# Mutating a nanobody against a ParE-like toxin

The target was the ParE-like toxin of a type II ParDE toxin-antitoxin system from Bacteroidales.

Target sequence: MEVRFSHATSIFLRELIQILYEEDYFGFEEAAIEYVNDLVDDIQSGIARKHKKPAPSYFDKYGQNMYYVSYKRNKNTTWYIFFNYSEDVYYIRYIGNNHTISHYLSE

Starting nanobody, numbered sequentially along the chain: EVQLVESGGGLVQPGGSLRLSCAASGFTFSLYWMSWVRQAPGKGLEWVATISARGGFTDYVDSVKGRFTISRDNAKKSLYLQMNSLRAEDTAVYYCAKFGVLNGKIKSRGQGTLVTVSS

Folding the sequences together gives this model.
Amino acid sequence: MEVRFSHATSIFLRELIQILYEEDYFGFEEAAIEYVNDLVDDIQSGIARKHKKPAPSYFDKYGQNMYYVSYKRNKNTTWYIFFNYSEDVYYIRYIGNNHTISHYLSE
Amino acid sequence: EVQLVESGGGLVQPGGSLRLSCAASGFTFSLYWMSWVRQAPGKGLEWVATISARGGFTDYVDSVKGRFTISRDNAKKSLYLQMNSLRAEDTAVYYCAKFGVLNGKIKSRGQGTLVTVSS
């Protein structure tokens, strides 16, 4: 099983970590970094084993034959990972959370 | 204090190769994503490559894809950039950085190592 992140999702993740580090989260810096590291590791190690749902058509702009999985991180935050796959290669096309995109997932 | 020390730069002909190294200290290296950034003479900072904390994924600016390889050794607290098929436009001071460039600035970086690609 291989996981590849689109260039856009790689930029998103890098900028997320950079912002968390540089927005003066002193006292929480390592916890914030570990949070994102754990999310990325979980995607890379486990996406093939997660229950996959077809992505709503709103997400067709990011790729064809799209699916999504969720990663619950706490009571208030669920991350949604949108991808397609072929021959055991998983292509991550979009990453969002329940505070930004959950409306589009209510099917 | 955070310290990042780049090395391995030099003068090389087009088509040649160099391997840059970065020695890190003063922070938990294995926790942090690391980047290479560069600054050509008279130009702003350009992000080159990023590697995740555990090395599980990498990303590169389009102009270096297929030619450059970022890697890390967390036991040695070291970051590397293998540069192959070098071109004149790769001439720059190369910096090792925690995370990368935000708003055209690097918050934590080393002093840089000069790479000159010239015939």

Every structure and outcome here was computed rather than measured, by predicting each complex and scoring its interface.

## Trial 1: Arg54→Ser

Arg54, in the binder's CDR2, lay against the target's Asp41 and formed a salt bridge with it. With serine there, the design scored below the starting nanobody, which remained the running best.

Ser54 hardly reached Asp41. Elsewhere, binder Thr50 gained a hydrogen bond to target Arg14, and binder Leu31 lost contact with target Ile33. Losing the charge pair was the likeliest cost.

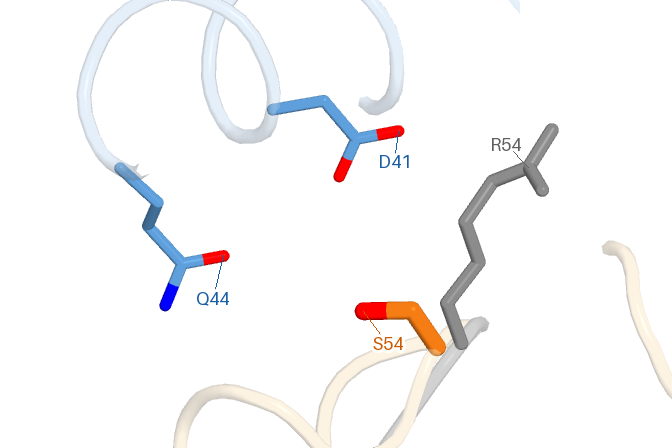
Arg54→Ser near target Asp41 and Gln44, with the old side chain in gray, the new one in orange and target residues in blue. Throughout, dashed lines are the polar contacts of just the one model drawn; the text goes by what most predictions agree on, which may be fewer bonds.

## Trial 2: Gly100→Ser

Gly100, in CDR3, hydrogen-bonded through its backbone to the target's Gln18. The serine variant scored above the starting design and became the running best.

Ser100 lost that bond and only grazed target Glu29, but its neighbors gained contacts: Val101 with target Ile17, and Leu102 with target Tyr21. Serine is less flexible than glycine and may have favored a loop shape that brought these hydrophobic side chains onto the target.

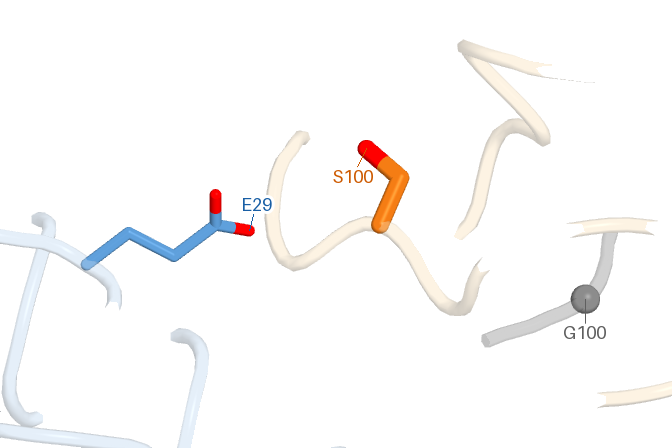
Gly100→Ser near target Glu29, with the old binder laid onto the new pose.

## Trial 3: Arg54→Asp

With Ser100 carried forward, this mutation reversed the charge of the CDR2 arginine paired with target Asp41. It was expected to hurt badly.

The variant could not be placed on the target with confidence. Aspartate would face another carboxylate, so repulsion probably replaced attraction.

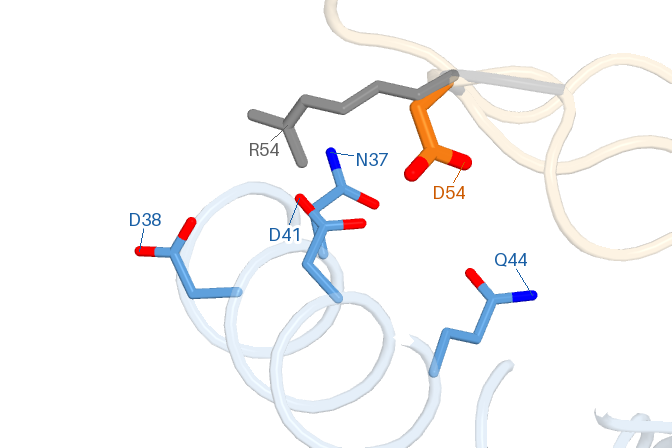
Arg54→Asp laid onto the earlier design's pose, near target Asn37, Asp38, Asp41 and Gln44.

## Trial 4: Asp59→Leu

Asp59 of CDR2 rested against the target's His7 and Ser10 and hydrogen-bonded to the histidine. Leucine scored far below the running best.

No reliable binding arrangement emerged. Leucine's side chain cannot form hydrogen bonds, which likely made it a poor match for this polar stretch of helix.

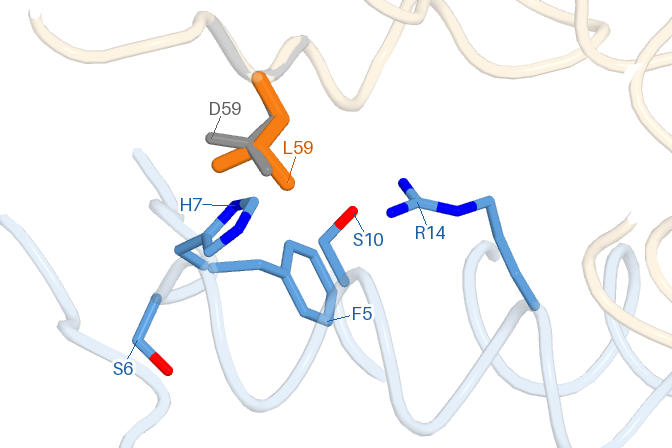
Asp59→Leu laid onto the earlier design's pose, near target His7, Ser10 and Arg14.

## Trial 5: Phe57→Tyr

The ring of Phe57, in CDR2, touched the target's Phe5, on a strand, and Ser10, on a helix. Changing it to tyrosine was expected to hurt greatly.

The prediction left the binder's position uncertain. Tyrosine adds only a hydroxyl, so the site may have lacked room for a longer side chain or a partner for its polar tip.

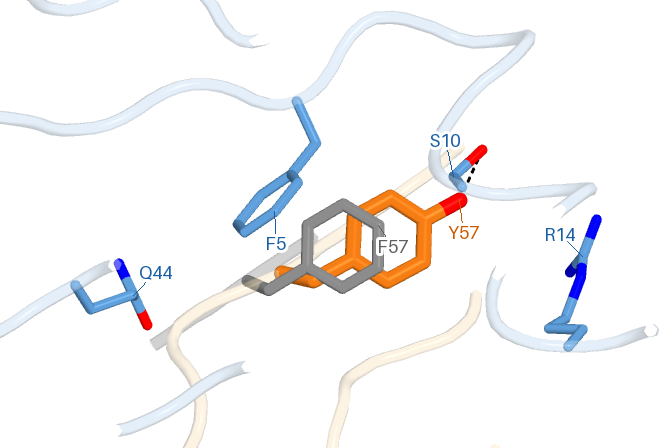
Phe57→Tyr with target Phe5, Ser10, Arg14 and Gln44.

## Trial 6: Gly104→Ala

Gly104, in CDR3, had no consistent contact with the target. Alanine scored about level with the running best and was not kept.

Ala104 found no steady partner either, suggesting that a methyl group this far from the target mattered little.

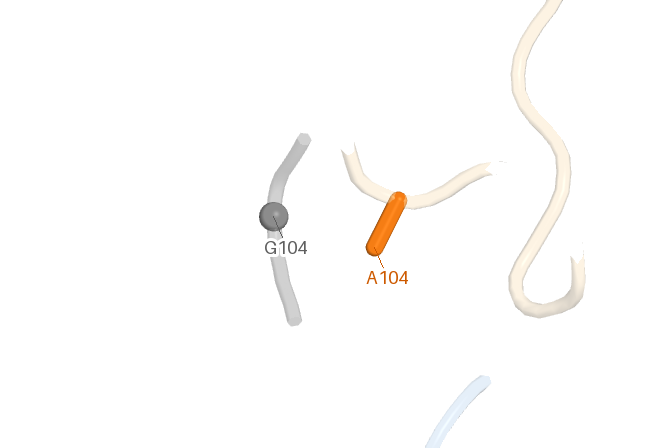
Gly104→Ala, with the old binder laid onto the new pose and no target residue close enough to draw.

## Trial 7: Phe99→Leu

In the running best, Phe99 of CDR3 leaned on the target's Arg14 and Ile17. The leucine variant scored below that design.

Leu99 made no lasting contact with the target. Although still hydrophobic, it apparently lacked the reach and broad face of the ring.

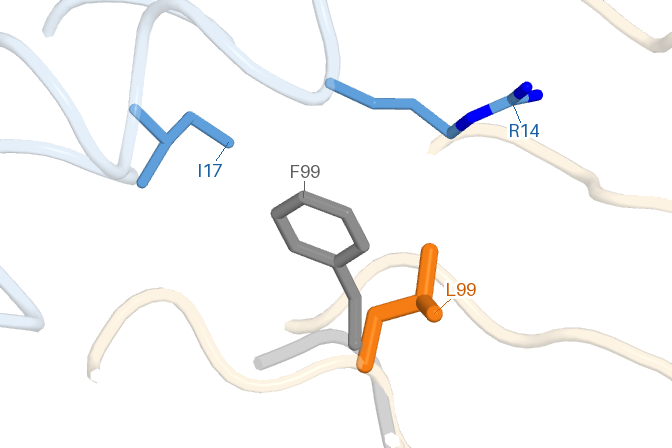
Phe99→Leu beside target Arg14 and Ile17.

## Trial 8: Phe57→His

This mutation put a smaller, polar ring where the binder's Phe57 met target Phe5 and Ser10. It was expected to hurt, and the running best stood.

His57 kept both contacts and added a hydrogen bond to Ser10. A new bond need not be a net gain: this one may not have repaid the cost of taking a polar ring out of water.

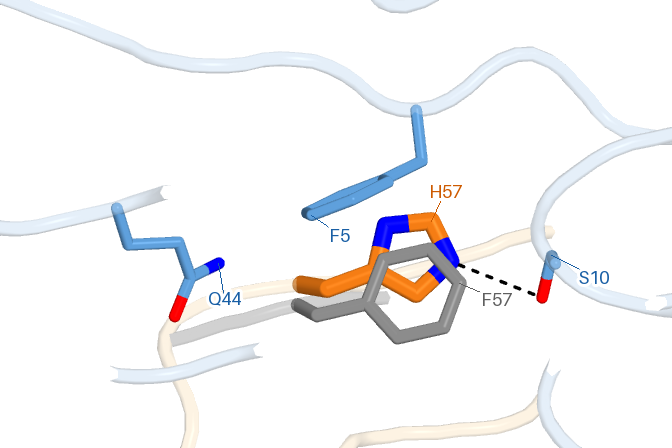
Phe57→His with target Phe5, Ser10 and Gln44.

## Trial 9: Leu31→Pro

Leu31, in CDR1, lay along the target's helical Glu30, Ile33 and Glu34, while its backbone hydrogen-bonded to target Asn37. With proline, the design scored far below the running best.

The modelled complex was too uncertain to interpret. Proline restricts the backbone and lacks an amide hydrogen, so it may have distorted the loop as well as removing leucine's packing.

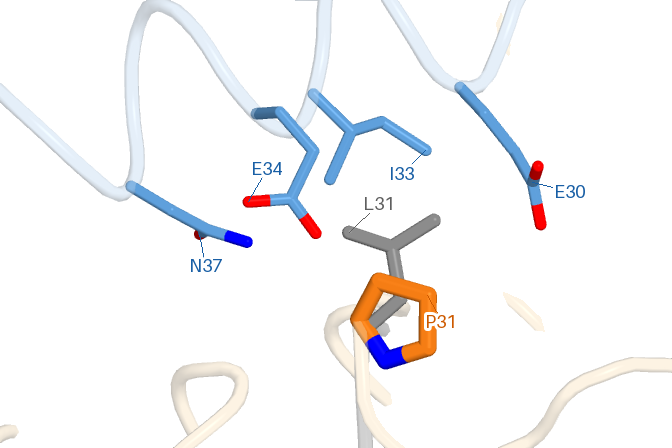
Leu31→Pro near target Glu30, Ile33, Glu34 and Asn37.

## Trial 10: Phe57→Leu

Here a branched aliphatic side chain replaced the CDR2 ring that touched target Phe5 and Ser10. The variant scored far above the running best and took its place, carrying both Leu57 and Ser100 forward.

Leu57 touched the same residues, and binder Gly56 lost its backbone hydrogen bond to target Gln44, so the contacts alone did not explain the gain. Taken with tyrosine and histidine, the result suggested a site that preferred a side chain both compact and nonpolar.

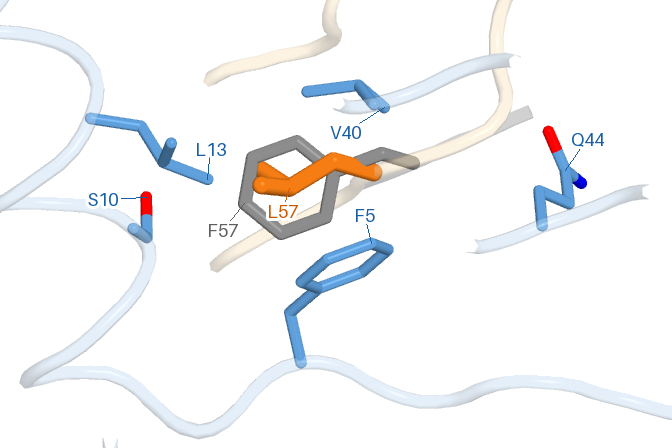
Phe57→Leu among target Phe5, Ser10, Leu13, Val40 and Gln44.

## Trial 11: Asp59→Asn

In the new running best, binder Asp59 hydrogen-bonded to target His7 and Ser10 and formed a salt bridge with target Arg14. Substituting asparagine was expected to hurt severely.

The prediction gave no dependable placement. Asparagine keeps aspartate's size and can still hydrogen-bond, but like leucine it is neutral. Both results pointed to a need for negative charge.

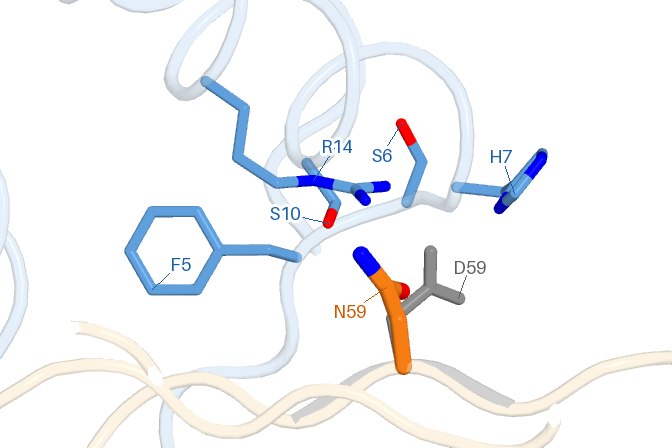
Asp59→Asn laid onto the earlier design's pose, near target His7, Ser10 and Arg14.

## Trial 12: Ser100→Asp

By this stage, Ser100 of CDR3 formed a hydrogen bond with the target's Glu29. Aspartate scored below the running best, so serine stayed.

Asp100 had no steady target contact. Neighboring Val101 lost its packing against target Gln18 and Tyr21 and its backbone bond to Glu29, although binder Trp33 gained contact with target Ile17. Repulsion from Glu29 plausibly shifted a loop that neutral serine had helped to seat.

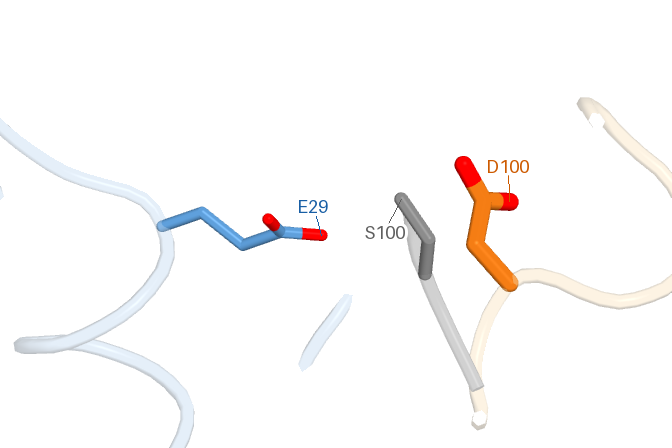
Ser100→Asp near target Glu29.

## Trial 13: Trp33→Phe

Trp33, in CDR1, spanned the target's Leu13, Arg14 and Val40 and hydrogen-bonded to its Asn37. The phenylalanine variant scored far below the running best.

Phe33 touched target Arg14 and Ile17 but lost Leu13, Val40 and the bond to Asn37. Tryptophan's larger ring and its NH donor probably both helped it bridge these helical surfaces, though this mutation could not separate their roles.

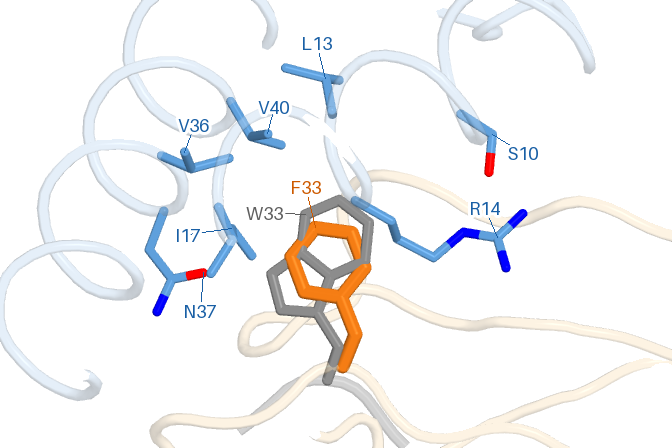
Trp33→Phe among target Leu13, Arg14, Ile17, Asn37 and Val40.

## Trial 14: Thr50→Ser

Thr50, in CDR2, only brushed the target's Arg14. Trimming it to serine was expected to make little difference, and threonine was retained.

Ser50 formed a hydrogen bond to Arg14. That arginine already paired with binder Asp59 in the running best, so another polar partner may have added little.

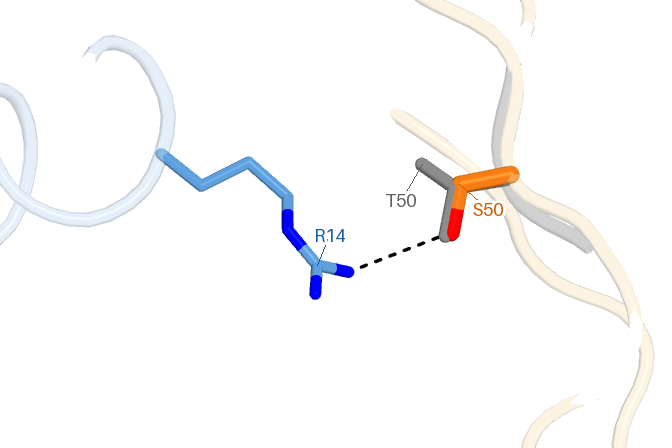
Thr50→Ser beside target Arg14.

## Trial 15: Tyr32→Arg

Tyr32 of CDR1 sat against the target's Glu30 and Ile33 and hydrogen-bonded to the glutamate. With arginine in its place, the design scored far below the running best.

No trustworthy pose was found. Although a positive charge might seem to suit Glu30, flexible arginine probably could not reproduce the fit of a flat ring with a fixed hydroxyl.

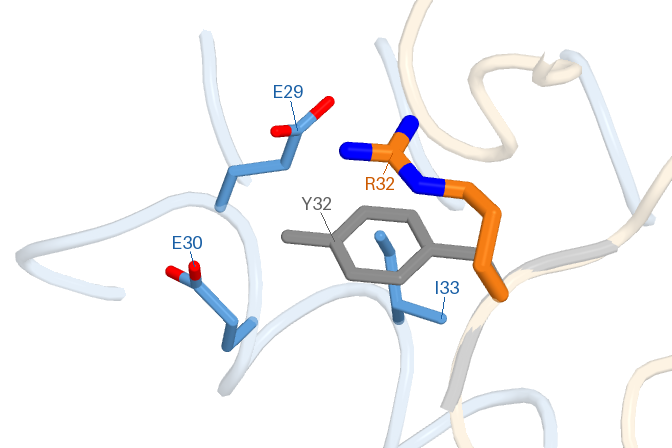
Tyr32→Arg laid onto the earlier design's pose, near target Glu29, Glu30 and Ile33.

## Trial 16: Arg54→Ala

In the running best, binder Arg54 formed salt bridges with both Glu34 and Asp41 of the target. Shortening it to alanine was expected to hurt.

Ala54 scarcely met Asp41 and both bridges were gone, while binder Tyr32 gained a hydrogen bond to target Glu29. Charge offered a consistent explanation for this position: neutral serine and alanine were costly, and negative aspartate much more so.

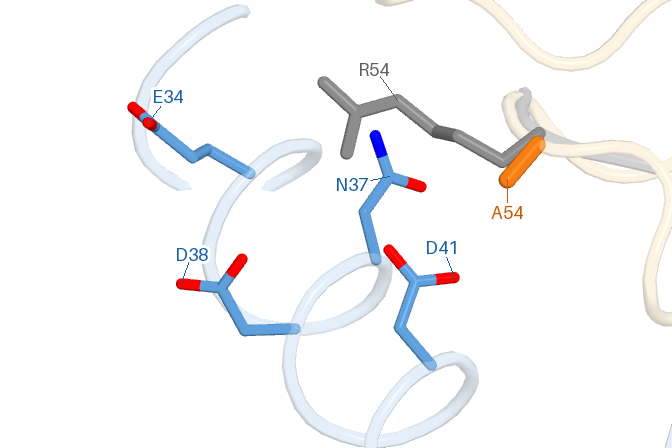
Arg54→Ala near target Glu34, Asn37, Asp38 and Asp41.

## Trial 17: Tyr32→Ile

Isoleucine replaced the CDR1 tyrosine that contacted target Ile33 and hydrogen-bonded to target Glu30. The result scored far below the running best.

The binder's placement was again unreliable. Isoleucine offered hydrophobic bulk and arginine had offered hydrogen-bond donors, yet neither substituted for tyrosine, which suggested a need for its ring, its hydroxyl or both.

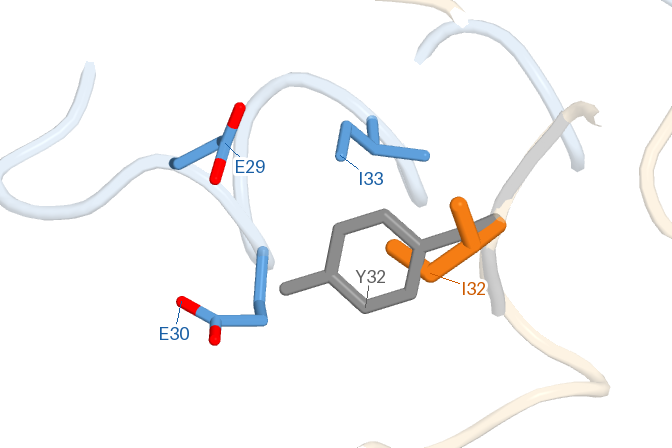
Tyr32→Ile laid onto the earlier design's pose, near target Glu29, Glu30 and Ile33.

## The final design: Phe57→Leu and Gly100→Ser

The best design overall came from trial 10 and carried Phe57→Leu and Gly100→Ser. It scored far above the starting nanobody, and its interface was predicted with confidence.

Final sequence: EVQLVESGGGLVQPGGSLRLSCAASGFTFSLYWMSWVRQAPGKGLEWVATISARGGLTDYVDSVKGRFTISRDNAKKSLYLQMNSLRAEDTAVYYCAKFSVLNGKIKSRGQGTLVTVSS

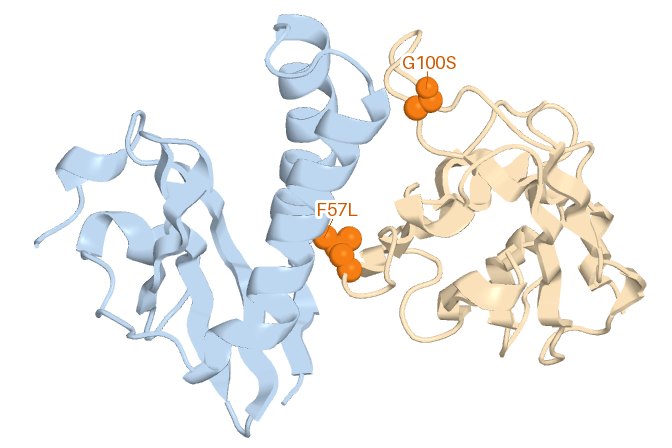
The final complex, with the target in pale blue, the binder in pale orange and the side chains from Phe57→Leu and Gly100→Ser as orange spheres.

## What the predictions favored against this target

In CDR1, the predictions favored tryptophan at binder position 33, reaching target Leu13, Arg14, Asn37 and Val40, and tyrosine at 32, against target Glu30 and Ile33. Leucine at 31, with its backbone bond to Asn37, was strongly preferred to proline.

In CDR2, they favored complementary charges: a long positive side chain at 54 for target Glu34 and Asp41, and a negative one at 59 for target His7, Ser10 and Arg14. Position 57 did best with compact, nonpolar leucine against target Phe5 and Ser10.

In CDR3, they favored an aromatic ring at 99 and a small, neutral hydrogen-bonding residue at 100, with binder Val101 and Leu102 resting on target Tyr21. Binder positions 50 and 104 tolerated the small mutations tried.

The changes to avoid were removing the charge at 54 or 59, placing an acid at 54 or 100, putting a polar ring at 57, shrinking Trp33, and giving up the aromatic residue at 32 or 99. An extra modelled hydrogen bond was not enough on its own to improve predicted binding.